Biochemist: The target is NrdH-redoxin from the Parcubacteria group: MEQNKIEQKHKVIVYTTPTCPYCVTLKAFLDEHQIPYEHKDASDPQVQQEMFVKCQCFSVPVIDIDGKIIVGFNRQEICTALDIKE

The starting nanobody, numbered sequentially along its chain, is: QVQLVESGGGLVQAGDSLRLSCAASGLTFSIYAMGWFRQAPGREREFVASIRSSGSTSYGTDSVKGRFAISRDNAKNTMYLQMNSLKPEDTAVYYCAAGDERGGSVQVDYWGQGTQVTVSS

Backbone model:
Amino acid sequence: MEQNKIEQKHKVIVYTTPTCPYCVTLKAFLDEHQIPYEHKDASDPQVQQEMFVKCQCFSVPVIDIDGKIIVGFNRQEICTALDIKE
Amino acid sequence: QVQLVESGGGLVQAGDSLRLSCAASGLTFSIYAMGWFRQAPGREREFVASIRSSGSTSYGTDSVKGRFAISRDNAKNTMYLQMNSLKPEDTAVYYCAAGDERGGSVQVDYWGQGTQVTVSS
């Protein structure tokens, strides 16, 4: 069936808030590379708690790639986890 | 060794104010992001407030926003939490946390031992 979705190579979850500059940078990076992701708004207390459980983080951005948690916008680690060569 | 020591907790009545302090040693305080967390019995530890090395602040739930004020004094290696209009639901052990800022985010590297705040009705 060729009406298929583009195969998602990685399960990506990003934790952001609307006013976070590094969050804007992270989302722009993922969009540029056409990486699909689930966005979670860390201004929601339940999302903050989920993020805290995953990494004891109390700020954004945080990105979860296939269960690997990367704290902050670390371009090199993100590229490695997504198999992106730059 | 890094130590974070909370103080200023106690038993107060609803509507009272309380100021918590977190004294830090063994780290370069001025470059660390600092935060307050709290944990009530039978509940998960939750974020209360944070302050970056820049002085930029963030607050957890809307219920603490506007009643609590976080601040830092880098000359004294101390972070503060001013808690006004206290309510019984603010009853918890309050923990100081410190972490390096990393690409805009903060992961906790160090925890304090906690100080008890009890608000009676």
């Amino acid at each position: 069936m060729e009406q298929n979705k583009i195969e998602q190579k990685h399960k990506v979850i990003v934790y952001t808030t609307p006013t976070c500059p590094y969050c804007v940078t992270l989302k722009a990076f993922l969009d540029e590379h056409q990486i699909p992701y689930e966005h979670k708004d860390a201004s929601d207390p339940q999302v903050q708690q989920e993020m805290f459980v995953k990494c004891q983080c109390f700020s954004v951005p945080v990105i979860d790639i296939d269960g690997k948690i990367i704290v902050g916008f670390n371009r090199q680690e993100i590229c490695t986890a997504l198999d992106i060569k730059e | 060794q890094v130590q974070l020591v909370e103080s200023g907790g106690g038993l107060v009545q609803a509507g009272d104010s309380l100021r918590l302090s977190c004294a830090a040693s063994g780290l370069t305080f001025s470059i660390y992001a600092m935060g307050w967390f709290r944990q009530a019995p039978g509940r998960e530890r939750e974020f209360v407030a944070s302050i970056r090395s820049s002085g930029s602040t963030s607050y957890g739930t809307d219920s603490v926003k506007g009643r609590f004020a976080i601040s830092r004094d880098n000359a004294k290696n101390t972070m503060y939490l001013q808690m006004n209009s206290l309510k019984p639901e603010d009853t918890a052990v309050y923990y100081c946390a410190a972490g390096d800022e990393r690409g805009g985010s903060v992961q906790v590297d160090y925890w304090g031992q906690g100080t008890q705040v009890t608000v009676s009705s």

Structural biologist: All structures and binding effects here are computed, and none has been tested by experiment.

Biochemist: What does Val106Leu do in the binder's CDR3?

Structural biologist: Val106 rests against the target's Phe58 and Ser59, and its backbone hydrogen-bonds to that of Phe58. The mutation is a large predicted loss, leaving no reliable binding pose. Leucine reaches farther and lacks valine's preference for an extended backbone, so it may disturb that pairing.

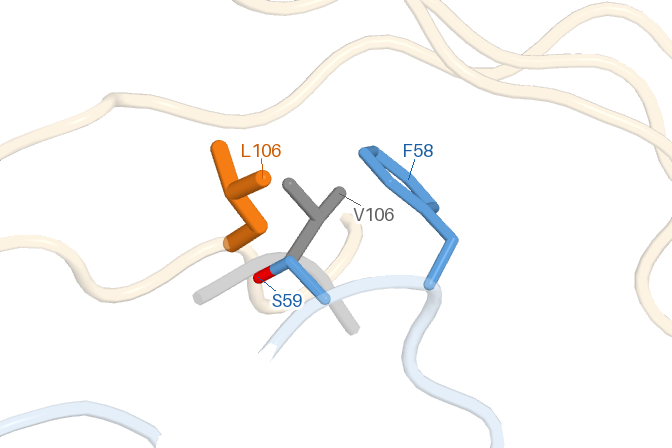
Val106Leu is shown by the target's Phe58 and Ser59, with the old side chain gray, the new one orange and target residues blue. The close-ups each come from a single predicted structure, whose polar contacts are dashed; the text counts only contacts that most of the models share.

Biochemist: And Ser105Met, next door?

Structural biologist: The binder's Ser105 hydrogen-bonds to the target's Ser59 backbone and sits against Val60 and Val71. Methionine is predicted to diminish binding sharply, and the complex becomes uncertain. Those valines offer a hydrophobic surface, but probably too little room for a long side chain.

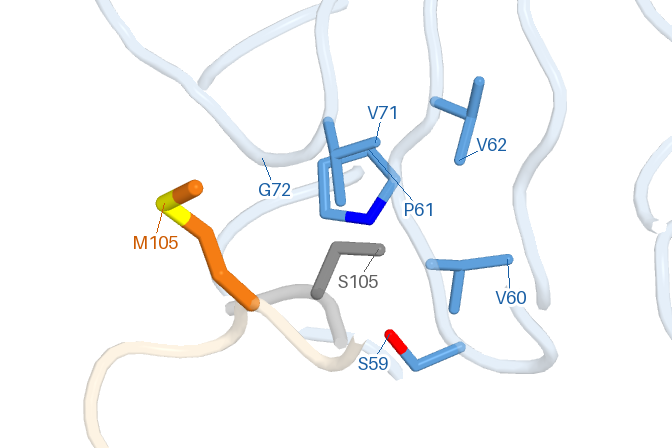
Ser105Met is shown with the target's Ser59, Val60, Pro61 and Val71.

Biochemist: How does Gly104Val fare in the same loop?

Structural biologist: Gly104 only grazes the target's Tyr22, Ser59, Val60 and Pro61. Valine is computed to be strongly unfavorable, with no convincing pose. Light contact need not mean spare room: glycine may let the loop bend and approach closely where a branched residue cannot.

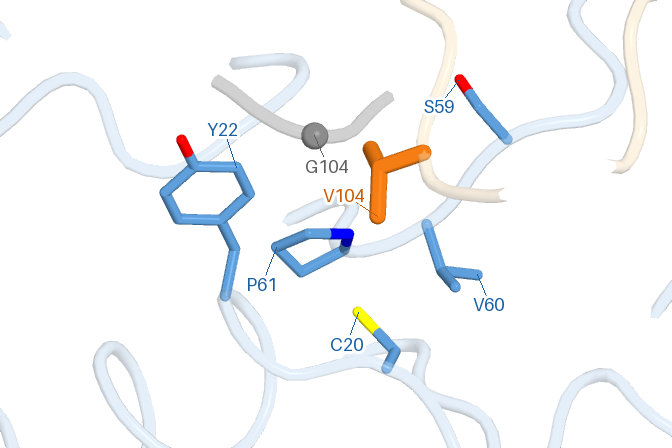
Gly104Val is shown near the target's Tyr22, Ser59, Val60 and Pro61.

Biochemist: What about Gly35Asp, in the binder's CDR1?

Structural biologist: Gly35 just brushes the target's Phe58. This candidate brings a large predicted loss and no dependable complex. The binder's Phe37, Phe47 and Ser50 gather around that ring, so aspartate would likely bury a charge in a mostly hydrophobic pocket.

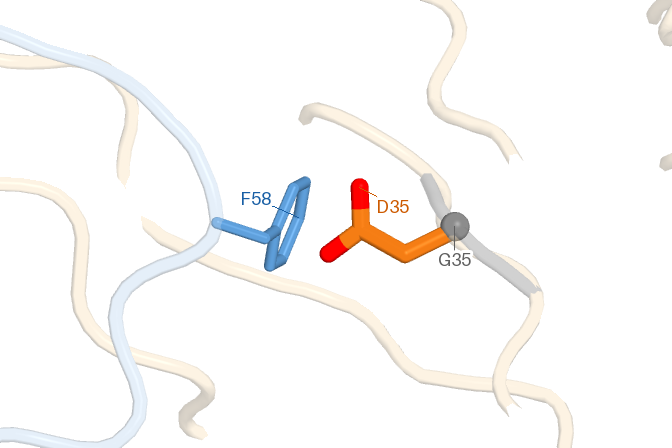
Gly35Asp is overlaid on the earlier design's pose beside the target's Phe58.

Biochemist: What happens with Ser105Phe?

Structural biologist: It replaces the binder's serine that bonds to the target's Ser59 backbone and touches Val60 and Val71. Binding is predicted to diminish greatly, and no clear pose emerges. A rigid ring probably cannot fit between the binder's loop and the target.

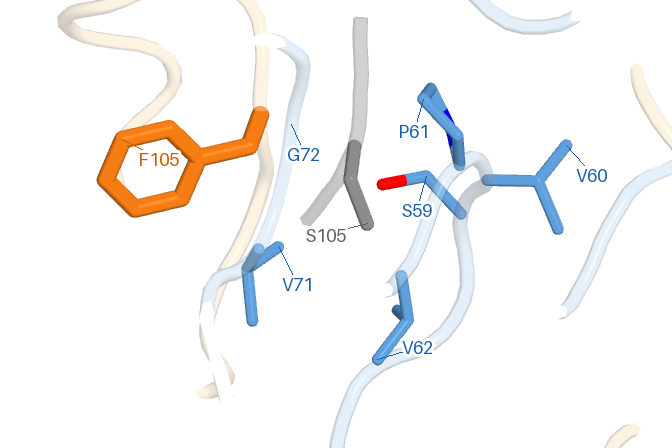
Ser105Phe is shown with the target's Ser59, Val60, Val71 and Gly72.

Biochemist: And a polar replacement, Ser105Asp?

Structural biologist: The same serine is exchanged, with its backbone partner Ser59 and neighboring valines on the target. Aspartate is computed to be highly unfavorable, and its placement is uncertain. It is larger than serine, and shedding water from its charge beside hydrophobic residues is probably costly.

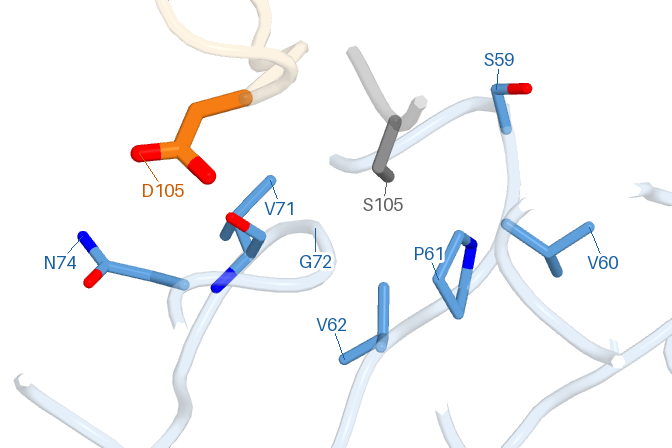
Ser105Asp is overlaid on the earlier design's pose near the target's Ser59, Val60 and Val71.

Biochemist: Farther along CDR3, what does Val108Tyr do?

Structural biologist: Val108 pairs its backbone with the target's Gln56 and leans on Gln56 and Phe58. The predicted loss is large, with no trustworthy pose. Tyrosine's bulky ring may push the chains apart where their backbones need to meet.

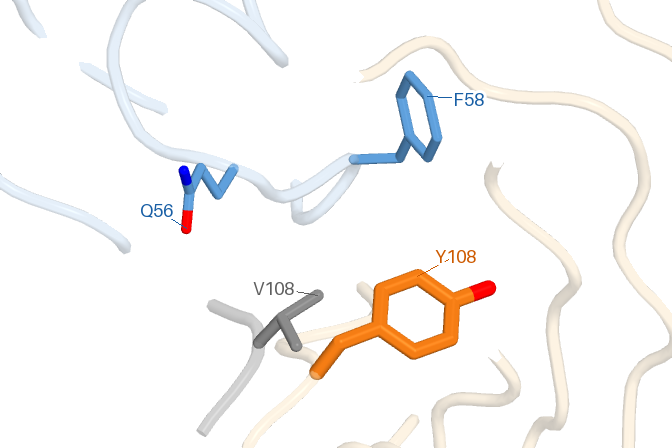
Val108Tyr is shown beside the target's Gln56 and Phe58.

Biochemist: How about Ser50Trp, in CDR2?

Structural biologist: The binder's Ser50 lies against the target's Phe58. Tryptophan is predicted to diminish binding severely, and the candidate has no well-defined pose. Aromatic rings can stack, but this one likely takes up space that Phe58 needs.

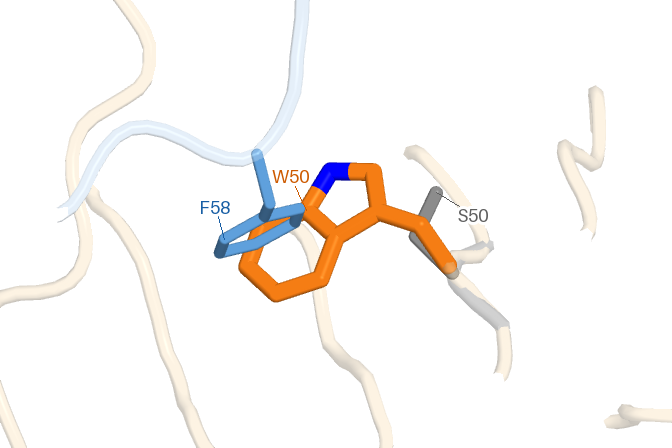
Ser50Trp is overlaid on the earlier design's pose next to the target's Phe58.

Biochemist: What comes of Asp100Arg, in the binder's CDR3?

Structural biologist: Asp100 has no consistent contact with the target. The mutation is a clear predicted gain and is carried forward into the best design so far. Arginine makes no lasting contact either, so contacts do not explain the result. Reversing the charge might alter the loop's shape or its longer-range electrostatics.

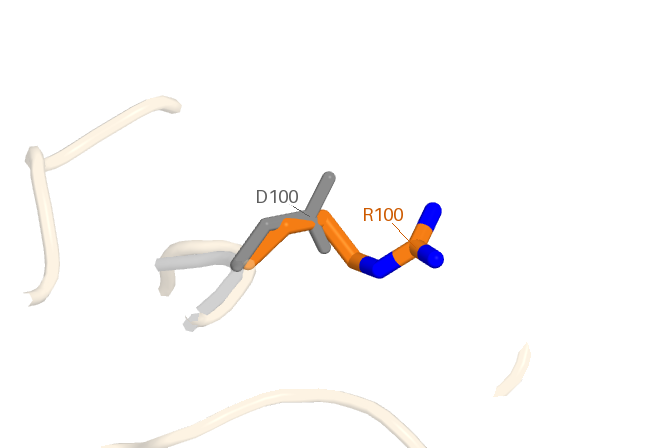
Asp100Arg is shown with no target residue close enough to draw.

Biochemist: With Arg100 in place, what does Gly104Phe do?

Structural biologist: In this design, the binder's Gly104 makes a backbone hydrogen bond to the target's Ser59. Phenylalanine is computed to be very unfavorable, without a credible pose. Together with the valine result, this suggests that the loop needs glycine's small size or flexibility here.

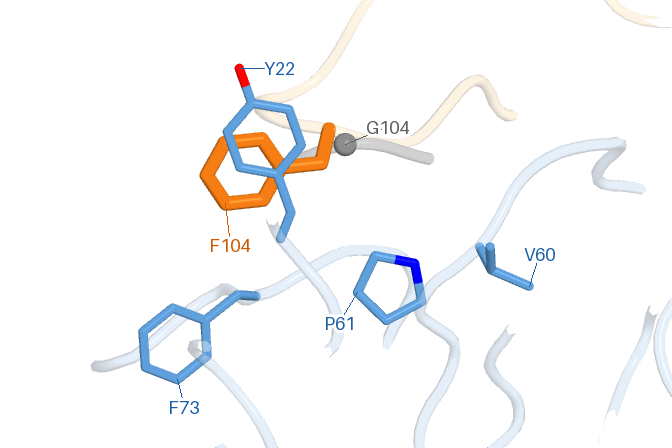
Gly104Phe is shown among the target's Tyr22, Val60, Pro61 and Phe73.

Biochemist: And Ser105Leu?

Structural biologist: The binder's Ser105 still bonds to the target's Ser59 backbone and contacts Val60 and Val71. Leucine gives a steep predicted loss against the best design so far, and the pose is unresolved. As with methionine, crowding seems to outweigh any hydrophobic match.

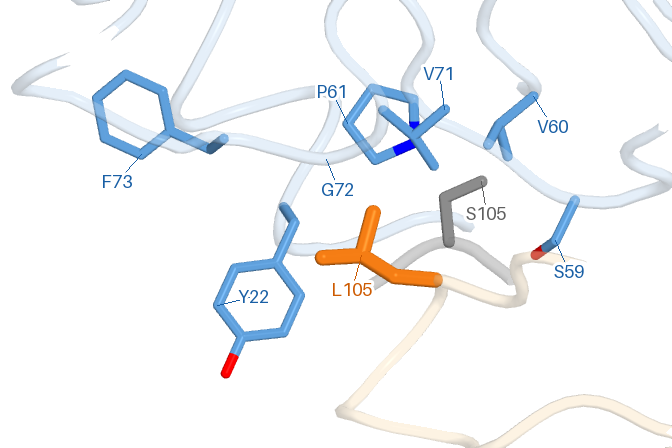
Ser105Leu is shown with the target's Ser59, Val60, Val71 and Phe73.

Biochemist: How does Ser105Phe behave alongside Arg100?

Structural biologist: The serine it removes has the same target partners, Ser59, Val60 and Val71. Again it is predicted to diminish binding greatly, with no reliable complex. The charge reversal elsewhere in CDR3 apparently opens no room for a ring.

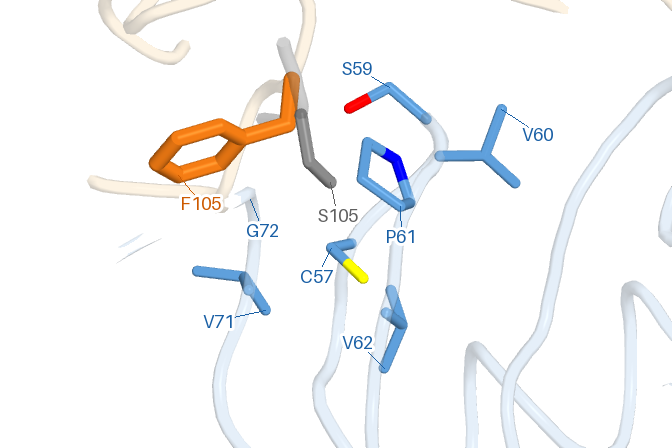
Ser105Phe in the Arg100 design is shown near the target's Ser59, Val60 and Val71.

Biochemist: What about Gln107Asn, also in CDR3?

Structural biologist: Gln107 hydrogen-bonds to the target's Cys55 backbone and lies against Val71. Asparagine is computed to be unfavorable, plainly though less drastically than the other losses. It keeps the Val71 contact but loses the Cys55 bond, even as the binder's Ser105 picks up a bond to the Phe58 backbone. Being one carbon shorter, its amide probably cannot reach Cys55.

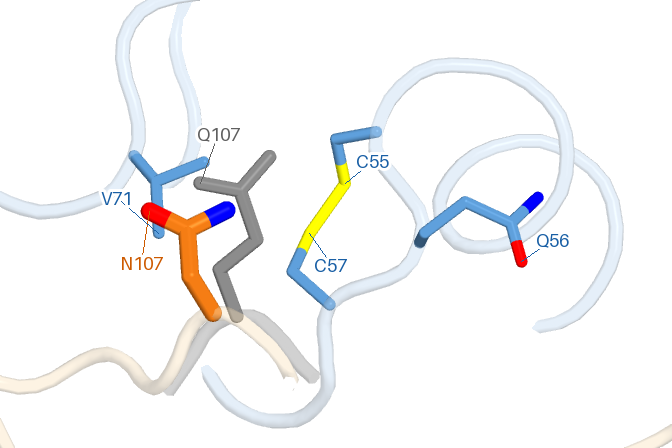
Gln107Asn is shown with the target's Cys55, Gln56, Cys57 and Val71.

Biochemist: What does Ser105Ala do?

Structural biologist: It removes the hydroxyl from the binder's serine, which bonds to the target's Ser59 backbone beside Val60 and Val71. Predicted binding is essentially unchanged, and the best design so far keeps serine. Alanine loses the bond but touches both valines and Pro61, while the binder's Val106 gains contact with Ser59 and its Gln107 with Cys57. Small size therefore seems to matter more than the hydrogen bond, whose loss the added packing may offset.

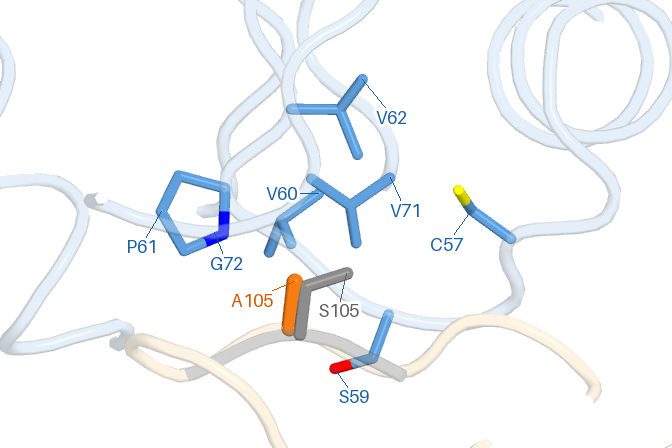
Ser105Ala is shown with the target's Ser59, Val60, Pro61 and Val71.

Biochemist: And Val108Ile?

Structural biologist: The binder's Val108 has its backbone bond to the target's Gln56 and side-chain contacts with Gln56 and Phe58. Isoleucine is predicted to boost binding clearly, so it joins Arg100 in the best design so far. It preserves those interactions and also reaches Cys57. Elsewhere, the binder's Arg102 forms a salt bridge with the target's Glu77, Ser105 bonds to the Phe58 backbone, and Gln107 bonds to the Gln56 backbone. Isoleucine keeps valine's branching near the backbone and adds just one carbon, which may fill a small gap and settle the loop where tyrosine would crowd it.

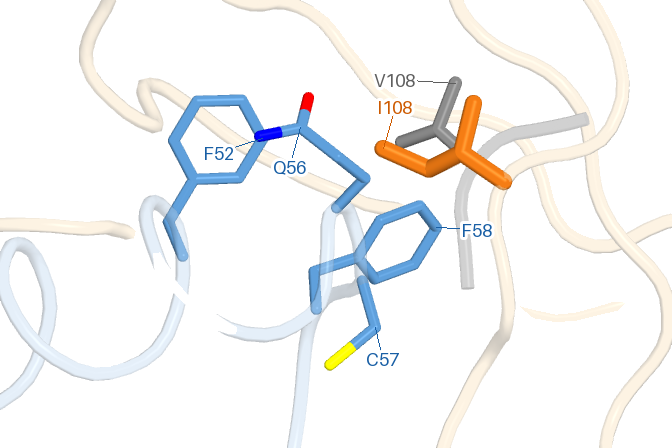
Val108Ile is shown with the target's Phe52, Gln56, Cys57 and Phe58.

Biochemist: With Arg100 and Ile108 both present, what does Ser105Phe do?

Structural biologist: The binder's Ser105 now bonds to the backbones of the target's Phe58 and Ser59, still against Val60 and Val71. The result is a large predicted loss, with no convincing pose. Phenylalanine fares alike in every background tried, which points to a persistent lack of space.

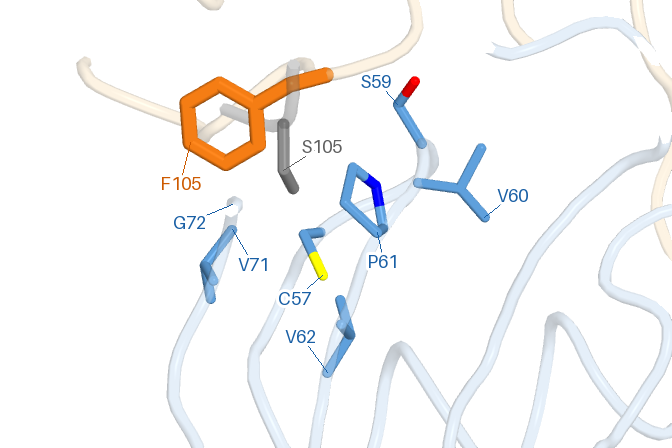
Ser105Phe in the Arg100 and Ile108 design is shown near the target's Cys57, Ser59, Val60 and Val71.

Biochemist: Which design comes out best overall?

Structural biologist: The one carrying Asp100Arg+Val108Ile, a large predicted gain over the start, with a confidently modeled interface. Its sequence is: QVQLVESGGGLVQAGDSLRLSCAASGLTFSIYAMGWFRQAPGREREFVASIRSSGSTSYGTDSVKGRFAISRDNAKNTMYLQMNSLKPEDTAVYYCAAGRERGGSVQIDYWGQGTQVTVSS

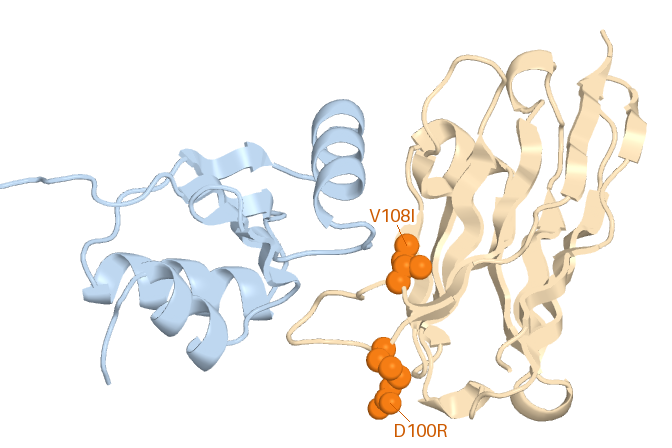
The final complex shows the target in pale blue and the binder in pale orange, with the side chains changed by Asp100Arg+Val108Ile as orange spheres.

Biochemist: So what does this target want from a binder?

Structural biologist: The predictions favor a CDR3 lying closely along the target's loop from Gln56 to Ser59, held by backbone hydrogen bonds. The binder's Val106 pairs with Phe58 and Ile108 with Gln56, while Gly103 bonds to Phe73 and Gly104 to Ser59. The preferred residues are glycine at 104, serine or alanine at 105, valine at 106, glutamine for its reach at 107, and isoleucine at 108. Arginine is favored over aspartate at 100 for unclear reasons, and Arg102 supplies a positive partner for the target's Glu77.

The target's Phe58 nestles among the binder's Ala33, Phe37, Phe47, Ser50, Val106 and Ile108, and its Phe52 meets the binder's Phe37, Arg45 and Trp111. At the edges, the binder's Glu44 and Arg45 bond to Gln49, and its Arg52 to Ser59. Many of these positions are never varied, so their importance is inferred from the modeled contacts alone.

The predictions argue against extra bulk at binder positions 50 and 104 through 106, aspartate at 35 or 105, a shorter amide at 107, and a large ring at 108. They favor keeping the snug backbone fit and the space for Phe58, and enlarging a side chain at the interface only modestly, where there is room.